# Antibody Fv design against a gammaproteobacterial adenosine deaminase

Target, adenosine deaminase from Gammaproteobacteria (residues unprefixed): MNPLIKALPKVELHIHIEGTLEPDLMFSLAKRNKISLPYKNRDELKAAYQFTNLQSFLNLYYAGTNVLQTEEDFYDLTWSYIEKIHPQNVRHTELFFDPQTHTSRDIPIGVVIQGIHQALIQAQKQYHISSS

Starting Fv (heavy chain H:, light chain L:, each numbered sequentially): VH: QVQLQQSDAELVKPGASVKISCKASGYDIDISDIHWVKQKPEQGLEWIGYIYFGNDKTKYNEKFKGKATLTADKSSSTAYMQLNSLTSEDSAVYFCKMSRHRYWGQGTTLTVSS VL: DIVMTQSQKFMSTSLGNRVSVTCKASQNILMFVAWFQQKPGQSPKTLIYSAKRRASGVPDRFTGSGSGTDFTLTINNVQSEDLAEYFCQQYAETPRTFGGGTKLEIK

Computed backbone of the complex, before any changes:
């Protein structure tokens, strides 16, 4: 990567926070919450991240949202995303989430909002990353 | 400010059961999970499990399944841990806590003695 | 279960010094480490979570560092009230597990 481009202040727009879930975090959350994934191991999950069509993307998306259970999980998801974009010099991000995906799994909307919001507060305090 | 207030110390006989409470104030318990931790005098800390008030889901350390039962009462903002079939190995201080919150409950000392 | 190892059980230091407490996980736990302080006769208090994040109200002389398997709690400018035992904990997997603790004494 060009060092100058990496140093430039950036914004990220239209980020679905659920879609930022990476393989290592997904696997860890599955183990933390004792949820079975439709992938045998970490390598199979990482290979699935090489999806080439909408259906394979949606399969991963819903497998990932299934591991998100508690306010702590949504905080950890959001903070993991913040830790990823901070070294890229992202200064502002536009985040949203899919409420129905979580409420249909008996997760109150307030849990989701609180987890995301607390991580965004910390991002502003510590890294000066603003969000919407 | 969030505060967690636990029930008083207990002295009980082997084979009995006890129910320890943890009352939360200063926050909406519906969006939180309450964790329980055991500390024996000479030993470190052991995580027992948590209860999530949003849907009453629990997770347990396998070591404590059958020993501990976690419940919650949303109307009183109180979490409970029941310990069954008590032995001297259950004598410890038990704490409740919330993730990322600085202050834990003050602890409840359980003494199991003949 | 993930084993959290704090190899130093005891540490002694003087006021104003810098001290580092270490913690090693038996497998990669990403950033999911918390640190707790327990003063004699008191309940624990959360100092650090997510490896580096101070809980609200924790003095900034407490800093956390590390990722993966090796983690450090650093106390700068040690104060007399820092006399305590310090524990690490992983929360990457169930069951959540603690290190054995490090007791800090202040001369």
């Amino acid at each position: 990567m060009n060092p100058l481009i990496k140093a430039l202040p950036k914004v990220e727009l239209h980020i679905h926070i659920e879609g930022t879930l990476e393989p290592d975090l997904m696997f860890s959350l599955a183990k933390r919450n004792k949820i079975s994934l439709p992938y045998k191991n970490r390598d199979e999950l990482k290979a699935a991240y090489q999806f080439t069509n909408l259906q394979s993307f949606l399969n991963l998306y819903y497998a990932g949202t299934n591991v998100l259970q508690t306010e702590e999980d949504f905080y950890d998801l959001t903070w993991s995303y913040i830790e990823k974009i901070h070294p890229q010099n992202v200064r502002h991000t536009e985040l949203f989430f899919d409420p129905q995906t979580h409420t249909s799994r008996d997760i109150p909307i307030g849990v989701v909002i609180q987890g995301i919001h607390q991580a965004l507060i910390q991002a502003q305090k510590q890294y000066h990353i603003s969000s919407s | 400010q969030v505060q967690l207030q636990q029930s008083d110390a207990e002295l009980v006989k082997p084979g009995a059961s006890v129910k320890i409470s943890c009352k939360a104030s200063g926050y909406d318990i519906d969006i939180s999970d309450i964790h329980w931790v055991k500390q024996k005098p000479e030993q470190g800390l052991e995580w027992i499990g948590y209860i999530y008030f949003g849907n009453d889901k629990t997770k347990y350390n396998e070591k404590f399944k059958g020993k501990a039962t976690l419940t919650a009462d949303k109307s009183s903002s109180t979490a409970y841990m029941q310990l069954n079939s008590l032995t001297s190995e259950d004598s410890a201080v038990y704490f409740c806590k919330m993730s990322r919150h600085r202050y834990w409950g003050q602890g409840t000392t359980l003494t199991v003695s003949s | 279960d993930i084993v959290m190892t704090q190899s130093q059980k005891f540490m002694s230091t003087s006021l104003g010094n810098r001290v580092s407490v270490t913690c090693k996980a038996s497998q990669n736990i990403l950033m999911f480490v918390a640190w707790f302080q327990q003063k004699p006769g008191q309940s624990p208090k959360t100092l650090i979570y997510s490896a580096k994040r101070r809980a609200s109200g924790v003095p900034d002389r407490f800093t956390g560092s590390g990722s993966g398997t090796d983690f450090t709690l650093t106390i700068n400018n040690v104060q007399s009230e820092d006399l305590a035992e310090y524990f690490c904990q992983q929360y990457a997997e169930t069951p959540r597990t603690f290190g054995g603790g490090t007791k800090l004494e202040i001369k």

All structures and binding effects described here, however plausible, are computed predictions and have not been measured.

## L:L30W/R53Y

Predicted binding is greatly reduced by L:L30W/R53Y. In the parent (the best design so far), L:Leu30 rests against Asp24. L:Arg53 lies against Trp79, Gln122 and Gln126, pairs with Glu83 and hydrogen-bonds to Gln126 and Tyr127. The candidate cannot be placed reliably. Aromatic bulk may fit poorly at either site, but the two effects cannot be separated.

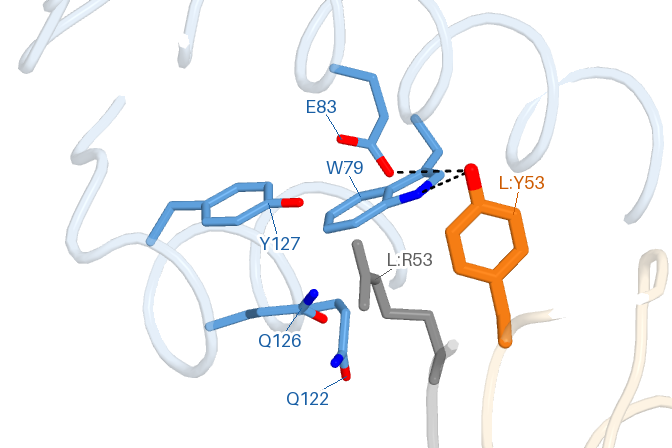
L:R53Y beside Trp79, Glu83 and Gln126, with the old side chain gray, the new one orange and target residues blue. These views use one predicted model apiece and draw its polar contacts as dashes; some don't hold up in repeat predictions, and the text doesn't count them.

## L:M31L/A92Q/E93Q

L:M31L/A92Q/E93Q is far inferior by the score. The parent sets L:Met31 of CDR-L1 against Trp79 and Ser80, while in CDR-L3 L:Ala92 grazes Ser28 and Arg32, and L:Glu93 meets Lys31. Removing an acid beside that lysine may cost something, but there is no dependable model of the new contacts.

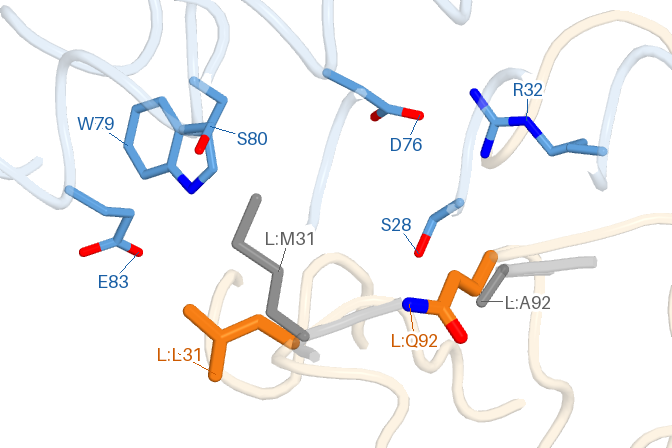
L:M31L/A92Q overlaid on the parent's pose, near Ser28, Arg32, Trp79 and Ser80.

## H:I31Y/S32T

H:I31Y/S32T is predicted to be helpful and becomes the parent. In CDR-H1, H:Tyr31 covers Gly110, Val111 and Gln114, as the isoleucine does. Neither H:Ser32 nor H:Thr32 keeps a contact with the target. A broad ring plausibly covers the exposed surface at a glycine better, although the threonine could contribute through loop shape.

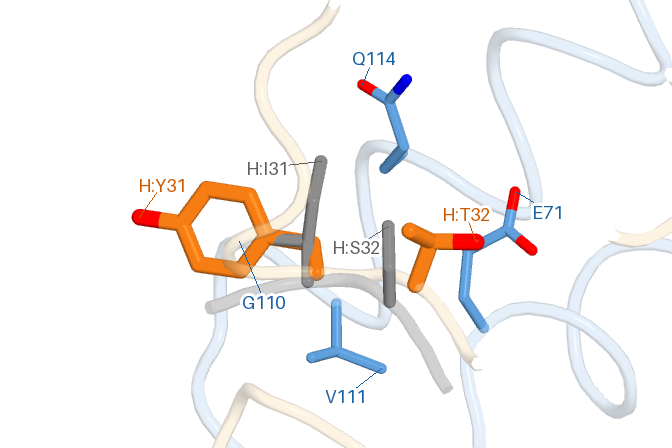
H:I31Y/S32T with Glu71, Gly110, Val111 and Gln114.

## L:R96S

L:R96S alone is predicted to be very harmful. L:Arg96 in CDR-L3 forms a salt bridge with Glu72 despite lying near the positive Arg32. With serine, the binding mode becomes uncertain, which suggests that the bridge is worth more than the repulsion costs.

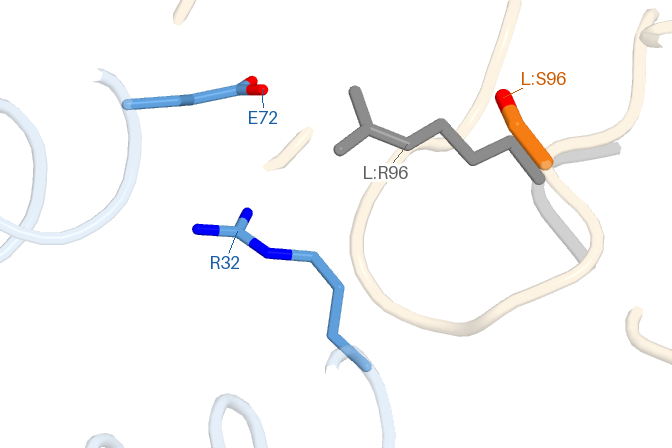
L:R96S with Arg32 and Glu72.

## H:R100Y and L:L30I

With H:R100Y and L:L30I, predicted binding is sharply reduced. H:Arg100 in CDR-H3 pairs with Glu71 and leans on Tyr75, while L:Leu30 contacts Asp24 and Leu25. Lost charge or altered branching could matter, but the modelled complex is too uncertain to say.

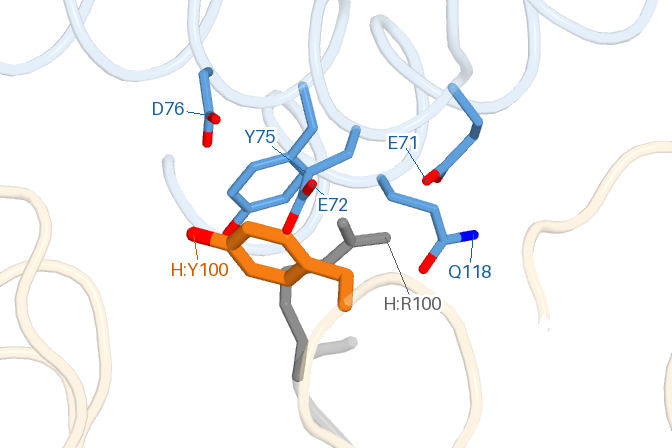
H:R100Y superimposed on the parent's pose, near Glu71, Glu72 and Tyr75.

## H:Y50Q/Y52F and L:F32T

The candidate carrying H:Y50Q/Y52F and L:F32T is far inferior by the score. H:Gln50 only brushes Thr70, on which the tyrosine sits. L:Thr32 gives up the phenylalanine's packing with Leu25 and Asp76 and scarcely reaches Arg32. H:Phe52 retains Val111 and adds Pro108. Exchanging two rings for smaller polar groups may leave too little nonpolar contact, though no mutation is isolated.

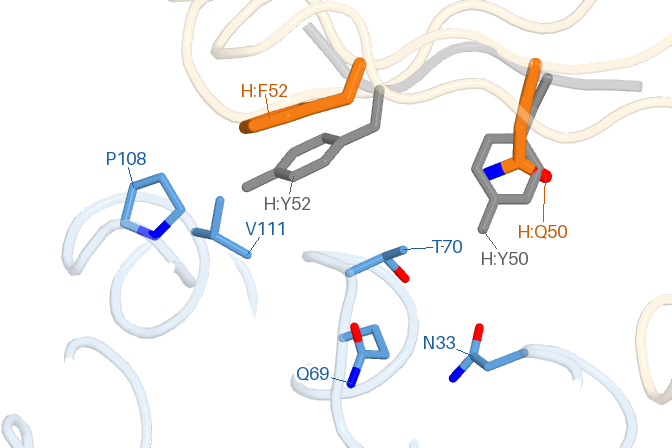
H:Y50Q/Y52F with Thr70, Pro108 and Val111.

## H:Y52F and L:A92I/E93D

Combining H:Y52F with L:A92I/E93D is predicted to be very harmful. In the parent, H:Tyr52 contacts Val111, the L:Ala92 backbone hydrogen-bonds to Ser28, and L:Glu93 lies along Lys31. No trustworthy pose emerges, so crowding of Ser28 by the branched isoleucine is only a guess.

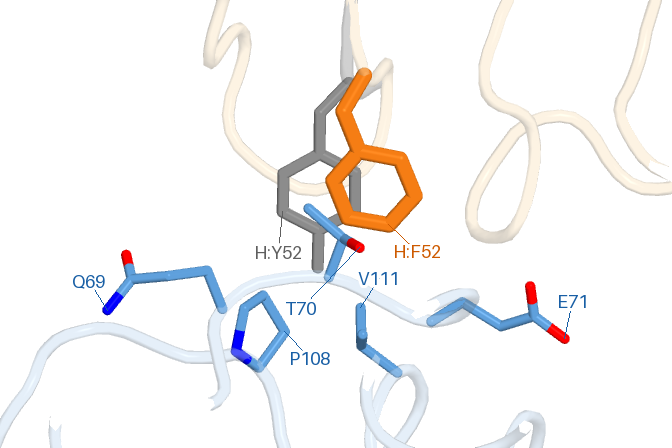
H:Y52F near Thr70, Pro108 and Val111.

## H:R100I

H:R100I greatly reduces predicted binding. Isoleucine nestles among Glu71, Glu72, Tyr75 and Gln118 but cannot form the arginine's salt bridge. Glu71 instead takes hydrogen bonds from H:Tyr27 and H:Thr32, while CDR-L3 loses contacts with Ser28 and Lys34. In this setting, the new packing apparently fails to repay those losses.

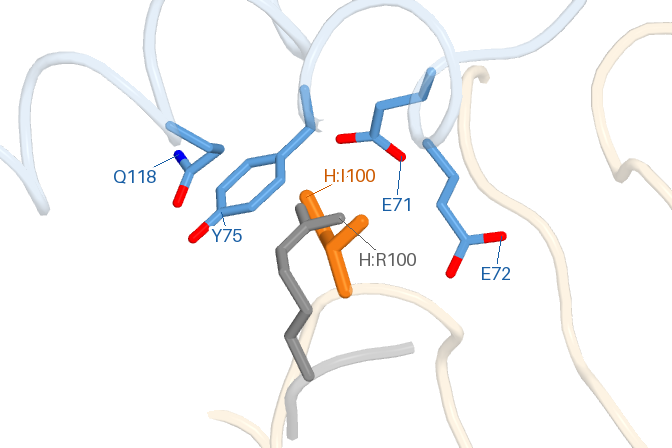
H:R100I among Glu71, Glu72, Tyr75 and Gln118.

## H:R100I and L:R53T

Predicted binding is essentially unchanged by H:R100I with L:R53T, and the parent stays. H:Ile100 touches Glu71, again without a salt bridge. L:Thr53 meets Gln122 in place of the arginine's Trp79 and Gln126. Since H:R100I alone fares so poorly, L:R53T appears to compensate, though the contacts do not show how.

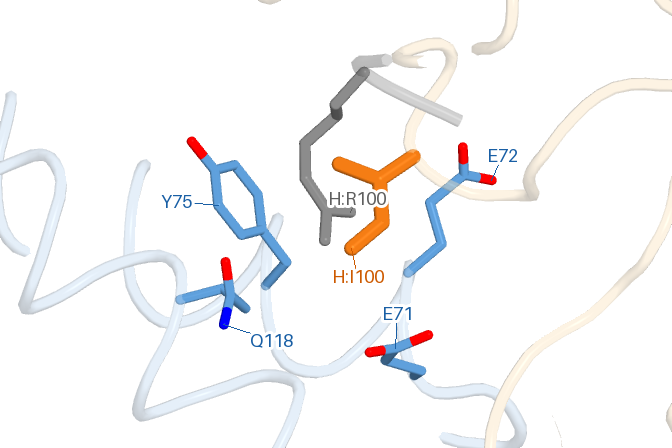
H:R100I in the double mutant, with Glu71, Glu72, Tyr75 and Gln118.

## H:Y52I and L:F32L

H:Y52I with L:F32L is superior by the score, and both carry forward. In CDR-H2, H:Ile52 rests on Thr70 rather than Val111, and nearby H:Asn55 gains Pro108. L:Leu32 only skims Leu25 and Asp76, the ring's former partners, along with Ser28 and Arg32. Smaller side chains that remain hydrophobic may let the loops settle better, but neither earns separate credit.

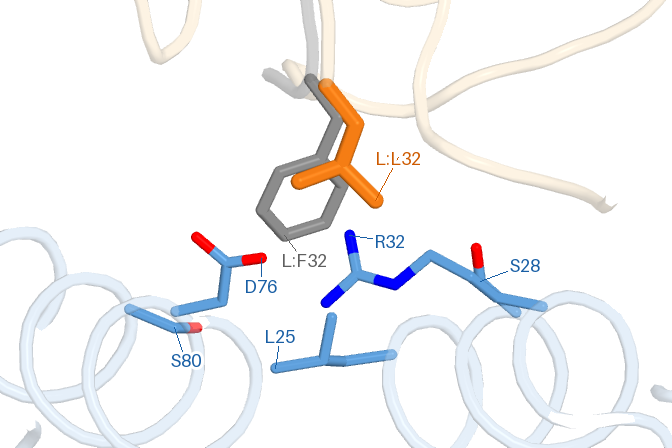
L:F32L with Leu25, Ser28, Arg32 and Asp76.

## H:I52N

H:I52N is predicted to be harmless but is not adopted. Asparagine trades the packing against Thr70 for a faint touch on Val111. Meanwhile, H:Asp33 no longer sits close to Glu71 and Glu72, and L:Tyr49 gains a hydrogen bond to Gln122, which may offset the loss.

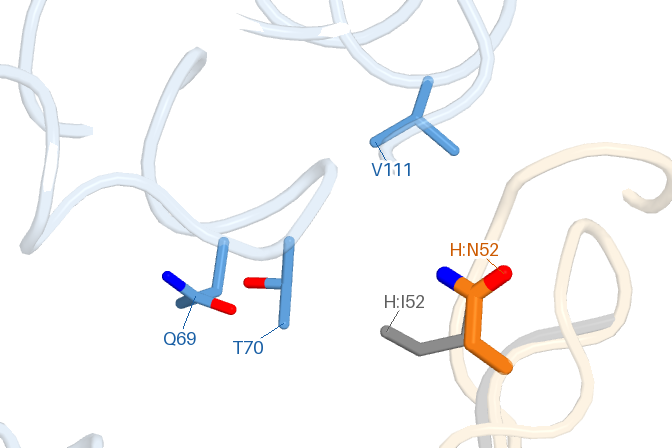
H:I52N with Gln69, Thr70 and Val111.

## H:S99K and L:S56D

Together, H:S99K and L:S56D strongly reduce predicted binding. H:Ser99 sits against Glu72 and hydrogen-bonds to it, whereas lysine finds no lasting partner despite its complementary charge. L:Asp56 gains a salt bridge to Lys125 where the serine has no stable contact. The likeliest reading is that lysine is too long for its site, though it is not tested alone.

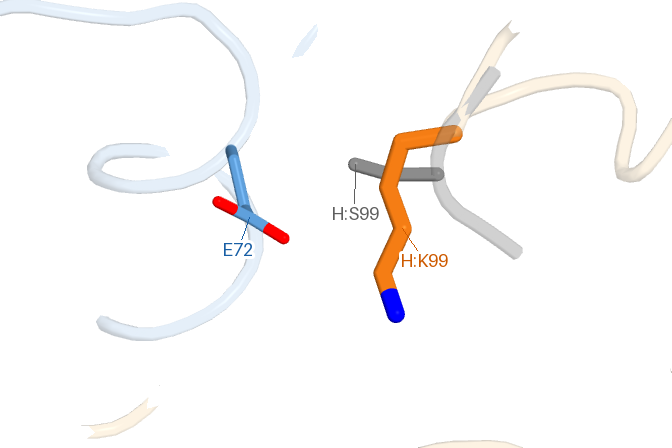
H:S99K beside Glu72.

## H:N55R and L:A92E

H:N55R with L:A92E leaves predicted binding about the same, and neither is kept. H:Arg55 preserves the contacts with Pro108 and the Asp106 backbone and adds a hydrogen bond to the Gln69 backbone. Unlike the lightly touching alanine, L:Glu92 hydrogen-bonds to Ser28 and pairs with Lys31 and Arg42. Packing lost elsewhere, at Thr70, Glu72 and Lys31, and the cost of desolvating charges may cancel these gains.

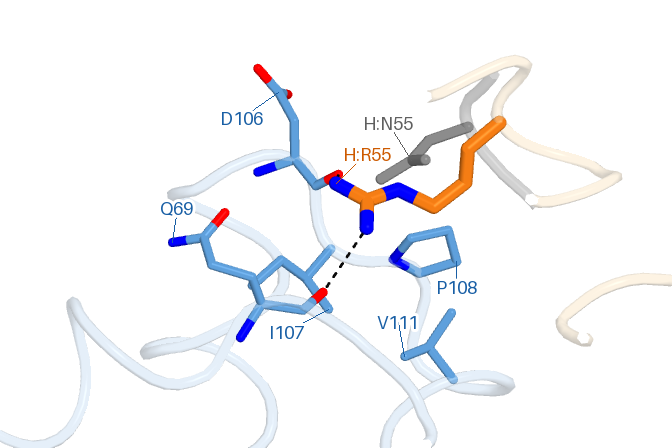
H:N55R with Gln69, Asp106 and Pro108.

## L:R53N

Predicted binding is improved by L:R53N, which joins the parent. By this stage the CDR-L2 arginine only leans on Trp79. Asparagine keeps that contact and hydrogen-bonds to Gln126, suggesting that a short neutral amide suits this spot better than a long, flexible cation.

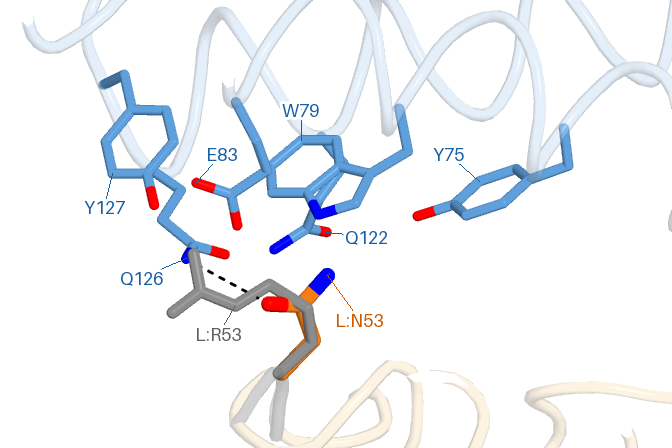
L:R53N with Trp79, Gln122 and Gln126.

## H:D33N and L:E93D/T94L

H:D33N with L:E93D/T94L is roughly level by the score, so the parent stands. H:Asn33 replaces an acid close to Glu71 and Glu72 and hydrogen-bonds to the latter. L:Asp93 preserves a salt bridge to Lys31. L:Leu94 still contacts Arg32 and Lys34 but lacks the threonine's hydrogen bond to the Arg32 backbone. Relieved repulsion and lost bonds may balance.

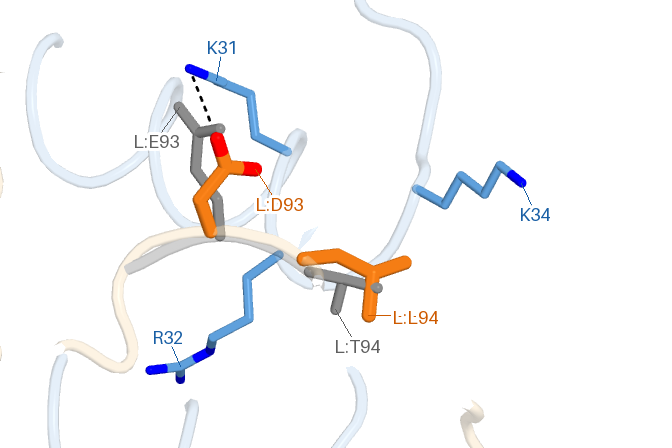
L:E93D/T94L with Lys31, Arg32 and Lys34.

## H:D33L/S99T and L:M31F

H:D33L/S99T with L:M31F is predicted to be helpful and becomes the parent. H:Leu33 removes the acid near Glu71 and Glu72 and lies against Glu72, as does H:Thr99, which lacks the serine's hydrogen bond. L:Phe31 spreads across Asp76, Trp79 and Ser80, where methionine makes only glancing contact with Asp76 and Ser80. Less repulsion and fuller packing probably outweigh some lost CDR-H2 contacts, but each mutation's share is unknown.

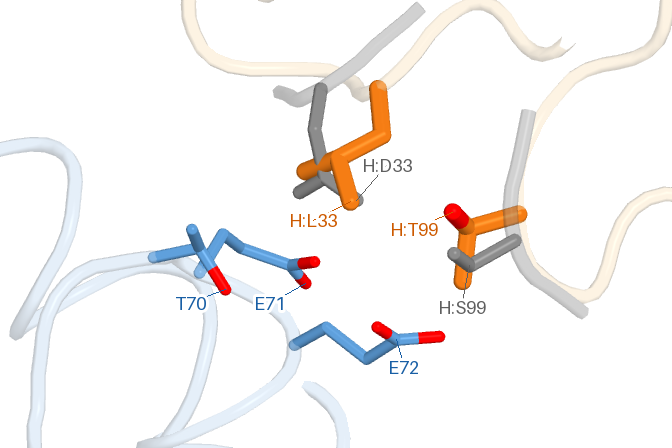
H:D33L/S99T with Thr70, Glu71 and Glu72.

## L:A92V/E93Y/R96S

By the score, L:A92V/E93Y/R96S is far inferior. L:Val92 meets Ser28 more fully than alanine does, and L:Tyr93 keeps Lys31 while hydrogen-bonding to Arg42. L:Ser96 loses the salt bridge to Glu72, which instead accepts hydrogen bonds from H:His35 and H:Thr99. Given the result for L:R96S alone, the missing arginine is the probable cause.

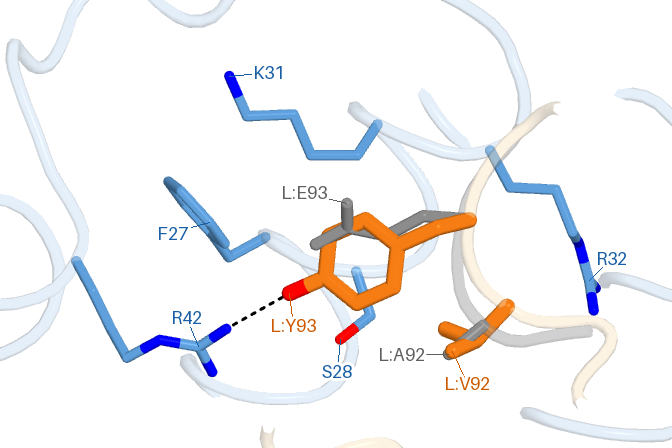
L:A92V/E93Y with Ser28, Lys31 and Arg42.

## Final design: H:I31Y/S32T/D33L/Y52I/S99T and L:M31F/F32L/R53N

The best design is far superior to the start by the score, and its interface is modelled with confidence.

Final Fv: VH: QVQLQQSDAELVKPGASVKISCKASGYDIDYTLIHWVKQKPEQGLEWIGYIIFGNDKTKYNEKFKGKATLTADKSSSTAYMQLNSLTSEDSAVYFCKMTRHRYWGQGTTLTVSS VL: DIVMTQSQKFMSTSLGNRVSVTCKASQNILFLVAWFQQKPGQSPKTLIYSAKNRASGVPDRFTGSGSGTDFTLTINNVQSEDLAEYFCQQYAETPRTFGGGTKLEIK

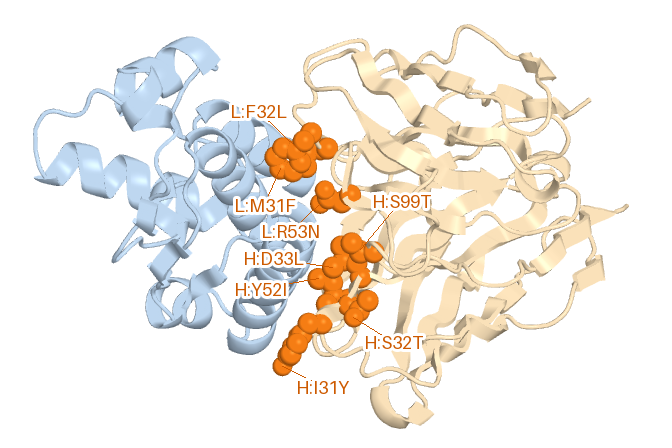
The final complex, with the target pale blue, the binder pale orange and side chains that differ from the start as orange spheres.

## What the predictions favor

Around Glu71 and Glu72, the predictions favor well-placed arginines. L:Arg96, paired with Glu72, is the clearest requirement. H:Arg100, paired with Glu71, is worth keeping, although isoleucine is tolerated alongside L:R53T. Nearby, the best design uses the uncharged H:Leu33 and the small H:Thr99.

Aromatic rings appear to suit H:31, over Pro108, Gly110 and Val111, and L:31, over Asp76, Trp79 and Ser80. Medium aliphatic side chains fit L:32 and H:52, with asparagine also tolerated at the latter. These preferences come mostly from combined mutations, whereas the predicted benefit of L:Asn53, beside Trp79 and Gln126, is isolated. L:Tyr49 on Tyr75, H:Lys59 on Asn33, and L:Tyr91 and L:Thr94 on Arg32 supply further hydrogen bonds whose individual value is untested.

The predictions argue against removing L:Arg96 and, less certainly, against lysine at H:99, replacing L:Leu30, or small polar residues at H:50 and L:32. Extra salt bridges from L:56 or L:92 come with no net predicted gain in the combinations tried.